# Interface mutations in a minibinder against a TIGR03067 domain protein

The target is a TIGR03067 domain-containing protein from Opitutaceae, possibly a single domain of it. Its site spans strands and loops, with hydrophobic patches bordered by charged residues.

Target sequence: MAAESVNDFEGDWSVVGGRLGGASIPLPETTLSICADAYVVTSETGRDTGKLVWGDADGPLTVDLIGTTGAHAGNTIKAIARVRGDVMQLCYTVDGSARPDGFDVASGTPVVTVRYRRVRANA

Starting 82-residue binder: QDAPVDLLVDALEKFADNGVVPYFPFRFFDEPVLRKVRRLRRRLGRREWRREVRREVRRIFEELKERNREMWERFAREEGEQ

This is the structural model for those sequences.
């Protein structure tokens, strides 16, 4: 059974950081918007769009990001995802190898984890 | 020491050699960079190609750190990186 509901991913998410091979990397400032089975990534330099296909698995929730426009058009990013509070993590390999099986990434592996914070109105 | 840079270079090498589509974070590489990486692969031996591509990836890292200095510093501090 999946641990998270797909509905928990709805909304707008701002990049706050990333790791590759267990070490911090700098990332472009972007917003990931998820609505139903679609995603839109916006930045100062442009937009990427695509579709989401969620898995039904016993492990971490899987999601395929199927690019429609932008640099990933025609690509499918095979990822795992989780939401904890106002933070979302998206984890995948940068070389197109197998989907990661967890968020605890061994040092030096080609696995990237992107952290997002939910965009919300101030209280 | 530069492990994340080398991991990206390895991924770009698979892209240039085998047509494996790179799964980089959104907006990290633009299309001119990707075209350059593939074009150079046809002209350079592996060693020279990796040297040129590594330089390009490092340039992008430094540019991103400068453009997003506040975000990078906050993330590195909160995650225990420096």
């Amino acid at each position: 059974m999946a641990a998270e509901s797909v509905n928990d991913f709805e909304g707008d998410w701002s990049v706050v950081g990333g790791r590759l091979g267990g070490a911090s990397i700098p990332l472009p400032e972007t917003t990931l918007s998820i609505c139903a089975d679609a995603y839109v990534v916006t930045s100062e330099t442009g937009r990427d769009t695509g579709k989401l296909v969620w898995g039904d698995a016993d492990g971490p929730l899987t999601v395929d990001l199927i690019g429609t426009t932008g640099a990933h058009a025609g690509n499918t990013i095979k990822a795992i995802a989780r939401v904890r509070g106002d933070v979302m993590q998206l984890c995948y390999t940068v070389d197109g190898s197998a989907r990661p099986d967890g968020f605890d990434v061994a040092s030096g592996t080609p696995v990237v984890t992107v952290r997002y914070r939910r965009v919300r109105a101030n209280a | 020491q530069d492990a994340p840079v080398d991991l990206l270079v390895d991924a770009l090498e698979k892209f240039a050699d085998n047509g494996v589509v790179p799964y980089f974070p959104f907006r990290f590489f633009d299309e001119p960079v990707l075209r350059k990486v593939r074009r150079l692969r046809r002209r350079l031996g592996r060693r020279e190609w990796r040297r040129e591509v590594r330089r390009e990836v490092r340039r992008i890292f430094e540019e991103l750190k400068e453009r997003n200095r506040e975000m990078w510093e906050r993330f590195a501090r909160e995650e225990g990186e420096q």

All structures and outcomes here come from prediction, not measurement. Each round mutates the template, the best design so far. Mutated residues belong to the binder, and the partners they touch belong to the target.

## Round 1: Phe26Tyr, Asn68His, Glu81Leu

Loop residue Phe26 sits among target Tyr39, Val41, Asp48, Leu65 and His72, while Asn68 and Glu81 contribute little contact. Predicted affinity is essentially unchanged. Tyr26 loses Tyr39 and Leu65, but His68 reaches Pro28 and Glu29, possibly compensating.

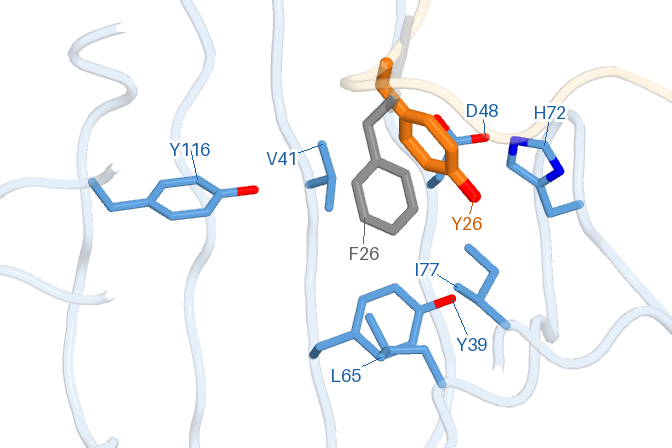
Phe26Tyr near Tyr39, Val41 and Leu65, with the old side chain gray, the new orange and target residues blue. Only one of the repeated predictions is pictured each time, with dashes for its possible hydrogen bonds; the text goes by what most predictions agree on, which may be fewer bonds.

## Round 2: Tyr23Ala, Phe24Leu

Tyr23 lies across target Thr76, Ile77 and Tyr92 to Val94, and Phe24 against Ala71 and His72. The prediction stays level. Ala23 keeps the backbone hydrogen bond with Val94, and Leu24 moves to Val94 and Val112, suggesting that neither ring is essential.

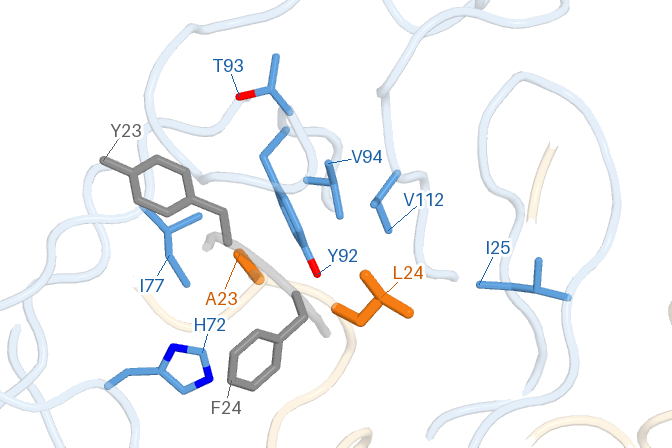
Tyr23Ala and Phe24Leu near target Ile77, Tyr92 and Val94.

## Round 3: Pro22Asp, Pro25Ile, Glu81Arg

Pro22 grazes the target, Pro25 rests on Leu27, and Glu81 is free. The combination is computed to be unfavorable. Asp22 approaches acidic Asp95, Ile25 leaves Leu27, and the backbone bond to Val94 disappears. Removing two prolines may loosen the loop.

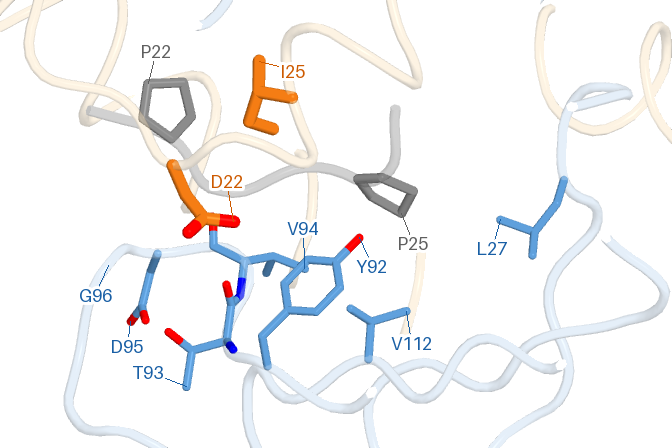
Pro22Asp and Pro25Ile near target Leu27, Val94 and Asp95.

## Round 4: Phe26Arg, Phe61Tyr, Glu79Asp

Phe26 occupies its pocket, Phe61 in helix 3 covers target Ile25 and Pro26, and Glu79 in helix 4 pairs with Arg19 and Arg115. Predicted affinity holds roughly steady. Arg26 largely disengages, Asp79 loses both salt bridges, and Tyr61 hydrogen-bonds to the Ser24 backbone. The binder shifts, and new contacts elsewhere may offset the losses.

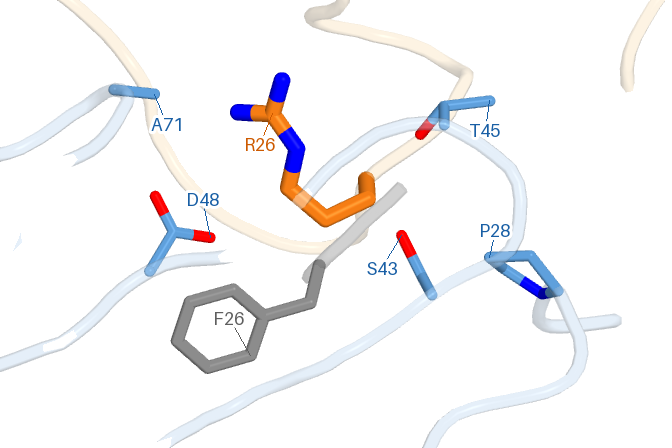
Phe26Arg near target Ser43, Thr45 and Asp48, with the old binder overlaid on the new pose.

## Round 5: Leu8Ile, Met71Trp

Leu8 in helix 1 touches target Leu20 and Val94, and Met71 in helix 4 touches Val16. Predicted affinity falls. Trp71 adds Val15 and Leu27, but Ile8 loses Val94, and reduced loop contact with Thr76 and His72 may add to the cost.

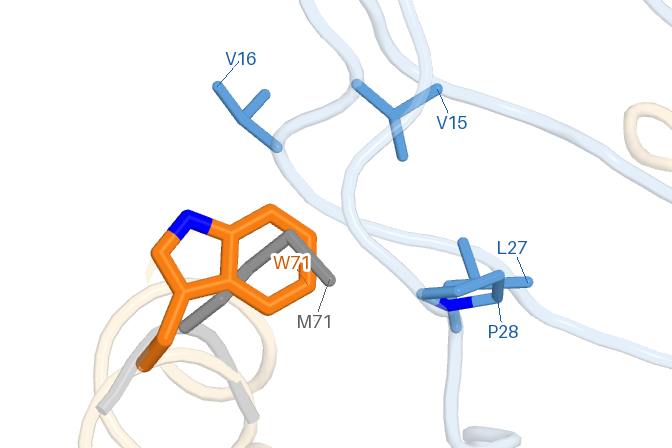
Met71Trp near target Val15, Val16 and Leu27.

## Round 6: Arg27Tyr, Leu64Arg, Met71Leu

Arg27 forms a salt bridge with target Asp48, Leu64 lies along Pro26 to Pro28, and Met71 meets Val16. The variant comes out far behind in the prediction. Tyr27 hydrogen-bonds to Asp48, Arg64 loses Leu27, and Leu71 loses Val16. Placing charge on a hydrophobic stretch is one plausible cause.

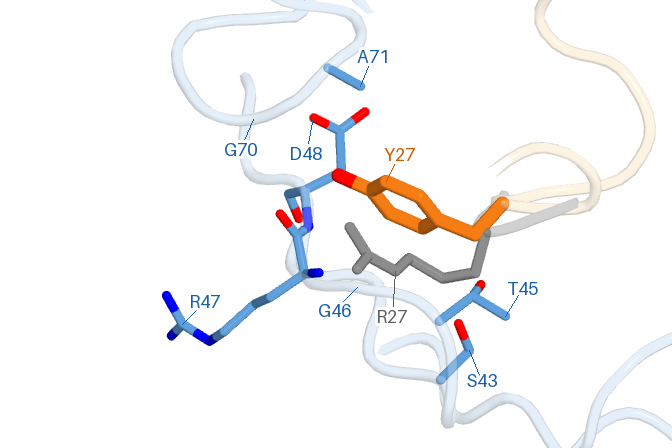
Arg27Tyr near target Gly46, Arg47 and Asp48.

## Round 7: Lys14Val, Lys65Tyr

Lys14 pairs with target Asp95, and Lys65 leans on Pro26. These mutations are expected to reduce affinity. Val14 has no stable partner and Tyr65 only brushes Pro26, so the lost salt bridge probably goes uncompensated.

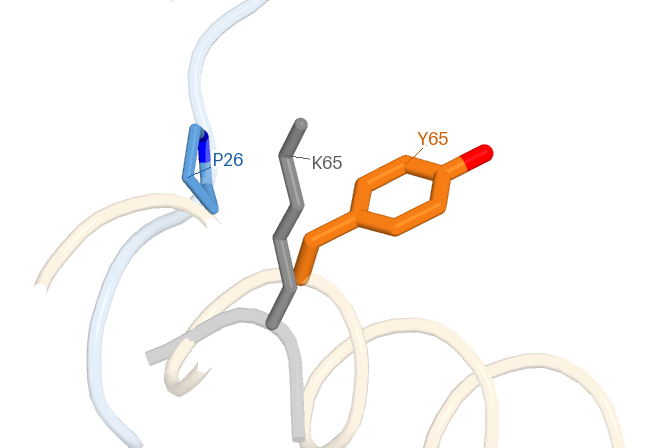
Lys65Tyr near target Pro26.

## Round 8: Val21Lys, Phe26Thr, Trp72Tyr

Val21 touches target Asn75, Phe26 fills its pocket, and Trp72 covers Ser24 to Pro26. Predicted affinity falls. Lys21 bonds to the Ala71 backbone and Tyr72 reaches Val16 and Gly17, apparently too little to make up for the pocket that the small Thr26 vacates.

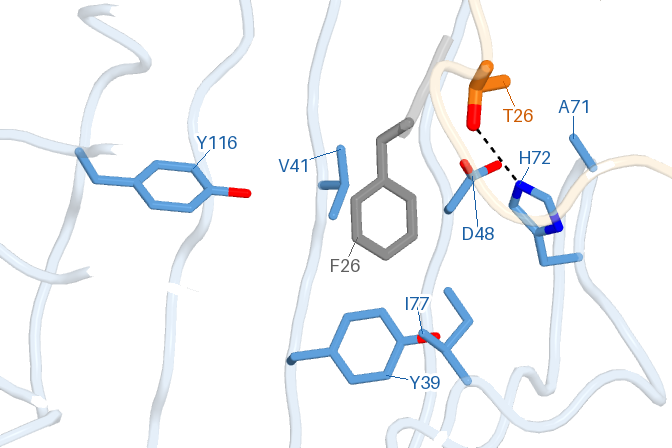
Phe26Thr near target Tyr39, Val41 and His72.

## Round 9: Leu8Asn, Phe24Tyr, Phe61Tyr

Leu8 contacts target Leu20 and Val94, Phe24 contacts Ala71 and His72, and Phe61 covers Ile25 and Pro26. The set is computed to be unfavorable. Tyr24 reaches Asp48 and Ile77, but Tyr61 loses Ile25 and helix 1 partly disengages. Polar Asn8 probably suits Leu20 poorly.

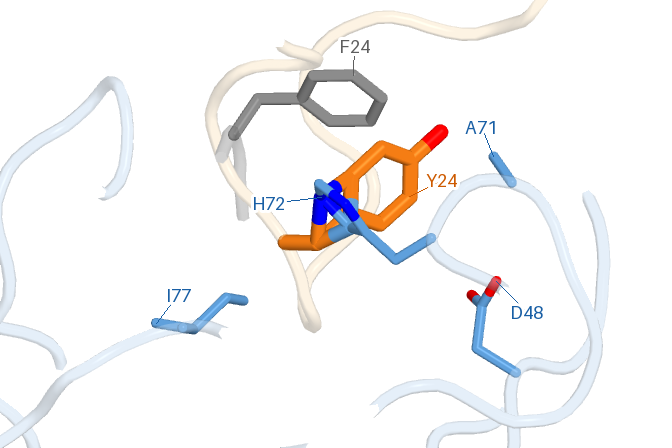
Phe24Tyr near target Asp48, His72 and Ile77, with the old binder overlaid on the new pose.

## Round 10: Asn68Trp, Phe75Leu

Asn68 is peripheral, whereas Phe75 spreads over target Val16, Gly17, Gly18, Ser24 and Arg115. The pair comes out behind in the prediction. Trp68 gains Val15 and Glu29, but Leu75 loses steady contact. The shallow glycine surface may need a flat ring.

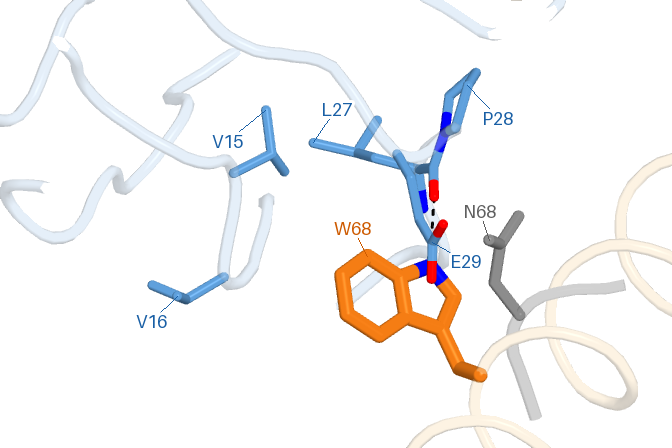
Asn68Trp near target Val15, Leu27 and Glu29.

## Round 11: Lys65Trp, Met71Tyr

Lys65 touches target Pro26, and Met71 touches Val16. The computed effect is neutral. Trp65 adds Ser24 and Ile25, and Tyr71 bonds to the Val15 backbone, but binder Trp72 and Phe75 shed contacts, perhaps cancelling the gains.

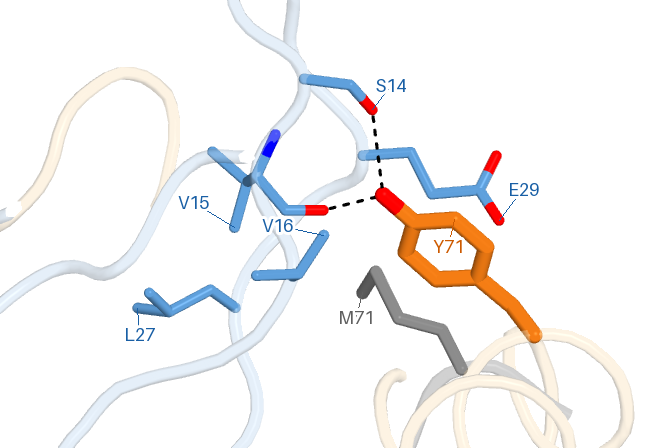
Met71Tyr near target Val15 and Glu29.

## Round 12: Glu79Met, Glu81Leu

Glu79 bridges target Arg19 and Arg115, while Glu81 has no regular partner. Predicted affinity hardly moves. Neither replacement engages the target, suggesting that these salt bridges are worth little, as is common for exposed charge pairs.

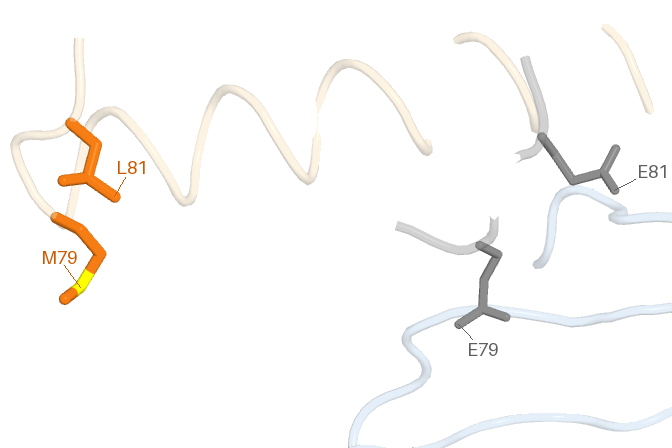
Glu79Met and Glu81Leu, with the old binder overlaid on the new pose and no target residue close enough to draw.

## Round 13: Val21Tyr, Tyr23Pro

Val21 touches target Asn75, and Tyr23 bonds to the backbones of Thr76 and Val94. Predicted affinity rises, and both mutations enter the template. Tyr21 lies against Ala71 and His72, while Pro23 nestles among Ile77, Tyr92, Val94 and Gly96 without either hydrogen bond. The new ring contacts and a stiffer loop may both contribute.

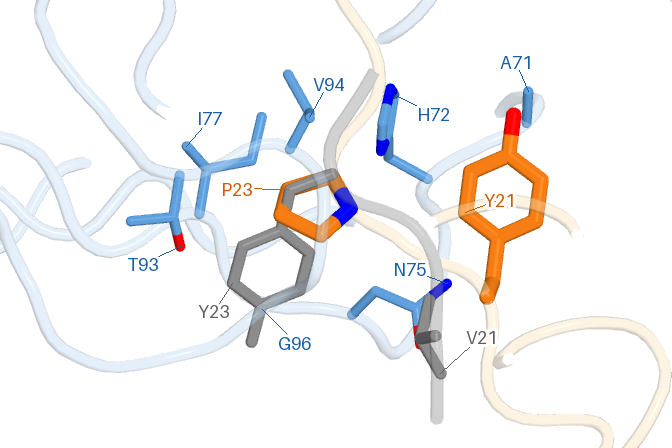
Val21Tyr and Tyr23Pro near target Ala71, His72, Ile77 and Val94.

## Round 14: Lys14Met, Phe24Trp

Lys14 pairs with target Asp95, and Phe24 now holds His72 only through its own backbone. Predicted affinity falls sharply. Met14 touches Asp95 without a salt bridge, Trp24 settles on Tyr92 and Val94, and the loop loses target Leu27 and Tyr39. Lost charge pairing and crowding are both plausible causes.

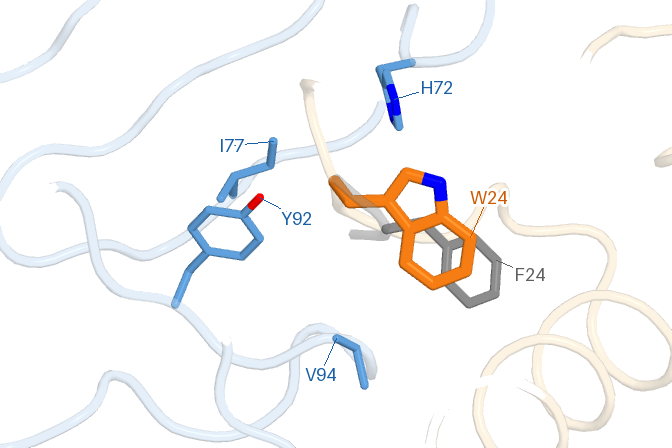
Phe24Trp near target His72, Tyr92 and Val94.

## Round 15: Arg27Gln, Asn68Tyr, Met71Arg

Arg27 pairs with target Asp48, Asn68 skims Leu27, and Met71 touches Val15, Val16 and Glu29. The trio is expected to enhance affinity and joins the template. Gln27 trades the salt bridge for hydrogen bonds to Ser43 and the Gly46 backbone. Tyr68 covers Pro28 and Glu29, and Arg71 keeps methionine's partners while bonding to the Leu27 backbone. This broader grip may explain the gain, though no mutation is tested alone.

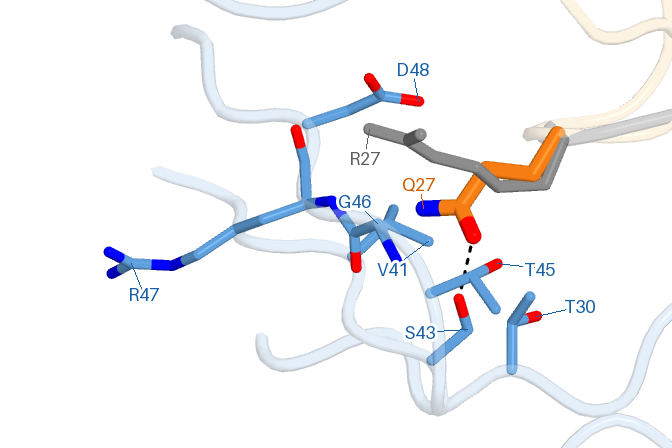
Arg27Gln near target Ser43, Gly46 and Asp48.

## Round 16: Phe24Ile, Phe26His, Glu79Ala

Phe24 bonds to target His72, Phe26 fills a pocket now including Ile77, and Glu79 bridges Arg19 and Arg115. The result is computed to be unfavorable. Ile24 moves to Val94, while His26 and Ala79 make only marginal contact. Histidine may be too polar for the pocket.

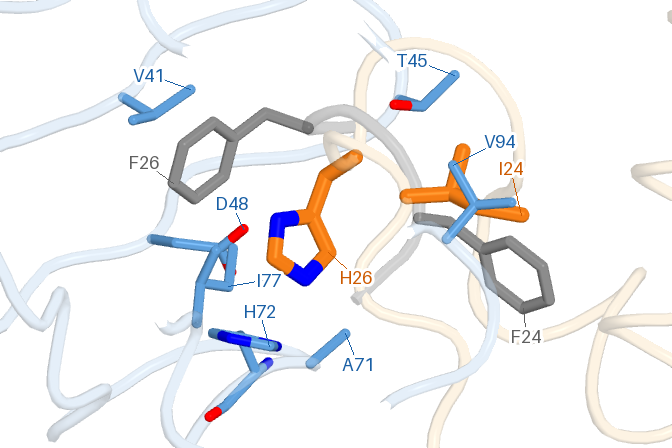
Phe24Ile and Phe26His near target Val41, His72 and Val94.

## Round 17: Ala11Glu, Tyr68Phe, Glu81Leu

Ala11 abuts target Val94 and Asp95, Tyr68 covers Pro28 and Glu29, and Glu81 now engages Arg19 and Ser24. Predicted affinity falls. Phe68 loses Pro28 and Leu81 detaches. Glu11 probably repels nearby Asp95, whose salt bridge with binder Lys14 disappears.

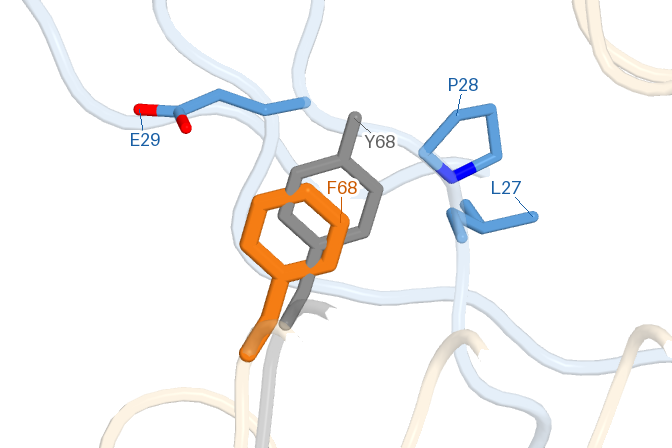
Tyr68Phe near target Pro28 and Glu29.

## Round 18: Phe61Asn, Glu78Thr

Phe61 covers target Ile25 and Pro26, while Glu78 only grazes Arg115 and Arg117. The variant comes out behind in the prediction. Asn61 keeps only Pro26, Thr78 is free, and binder Glu79 loses Arg115. Reduced hydrophobic cover of Ile25 is a likely contributor.

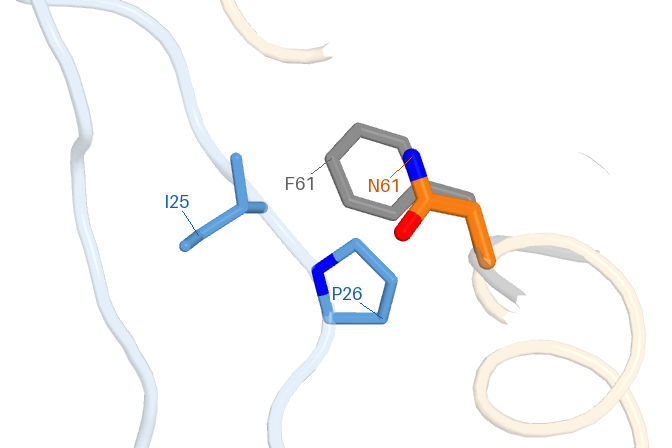
Phe61Asn near target Ile25 and Pro26.

## Round 19: Phe26Val, Gln27Ile, Glu79Ser

Phe26 fills its pocket, Gln27 bonds to target Ser43 and Gly46, and Glu79 pairs with Arg19 and Arg115. The mutations are expected to reduce affinity. All three replacements make only glancing contact. Valine is probably too short for the pocket, and isoleucine's side chain cannot form hydrogen bonds.

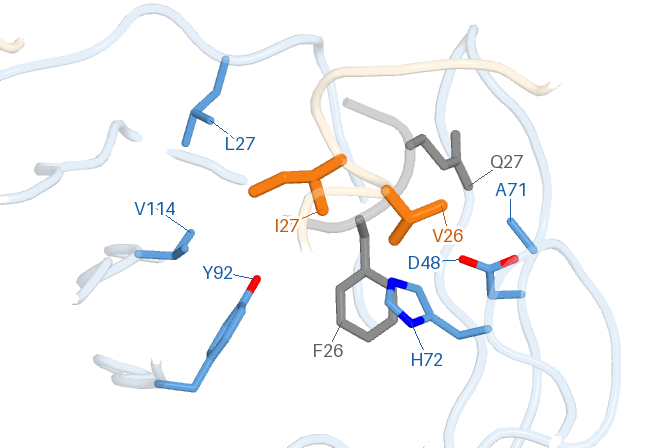
Phe26Val and Gln27Ile near target Asp48, Ala71 and His72, with the old binder overlaid on the new pose.

## The final design and the target's preferences

The best design is the round 15 template, carrying Val21Tyr, Tyr23Pro, Arg27Gln, Asn68Tyr and Met71Arg. It comes out far ahead of the start in the prediction, with a confidently modelled interface.

Final sequence: QDAPVDLLVDALEKFADNGVYPPFPFQFFDEPVLRKVRRLRRRLGRREWRREVRREVRRIFEELKERYRERWERFAREEGEQ

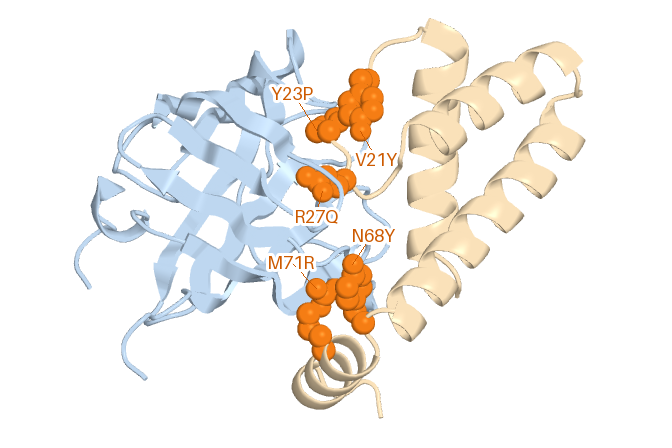
The final complex, with the target pale blue, the binder pale orange and side chains that differ from the start as orange spheres.

Because mutations always come in groups, preferences at single positions are inferences. In the binder's loop, the predictions favor Tyr21 and Pro23 together, a large aromatic at 26 for the target's Tyr39 and Val41 pocket, and hydrogen-bonding glutamine at 27. Along target Val15 to Glu29, they favor aromatic rings at binder positions 61, 68, 72 and 75, hydrophobic leucine at 64, and arginine at 71. Helix 1 is best served by Leu8, a small Ala11, and positive Lys14 facing target Asp95. The salt bridges of binder Glu79 appear dispensable.

The predictions discourage acid near target Asp95, loss of the loop prolines, tryptophan at 24, and polar replacements at 8, 61 or 64. Smaller residues at 26 or 75 also accompany lower predicted affinity, and arginine at 26 is tolerated only in a variant whose pose shifts.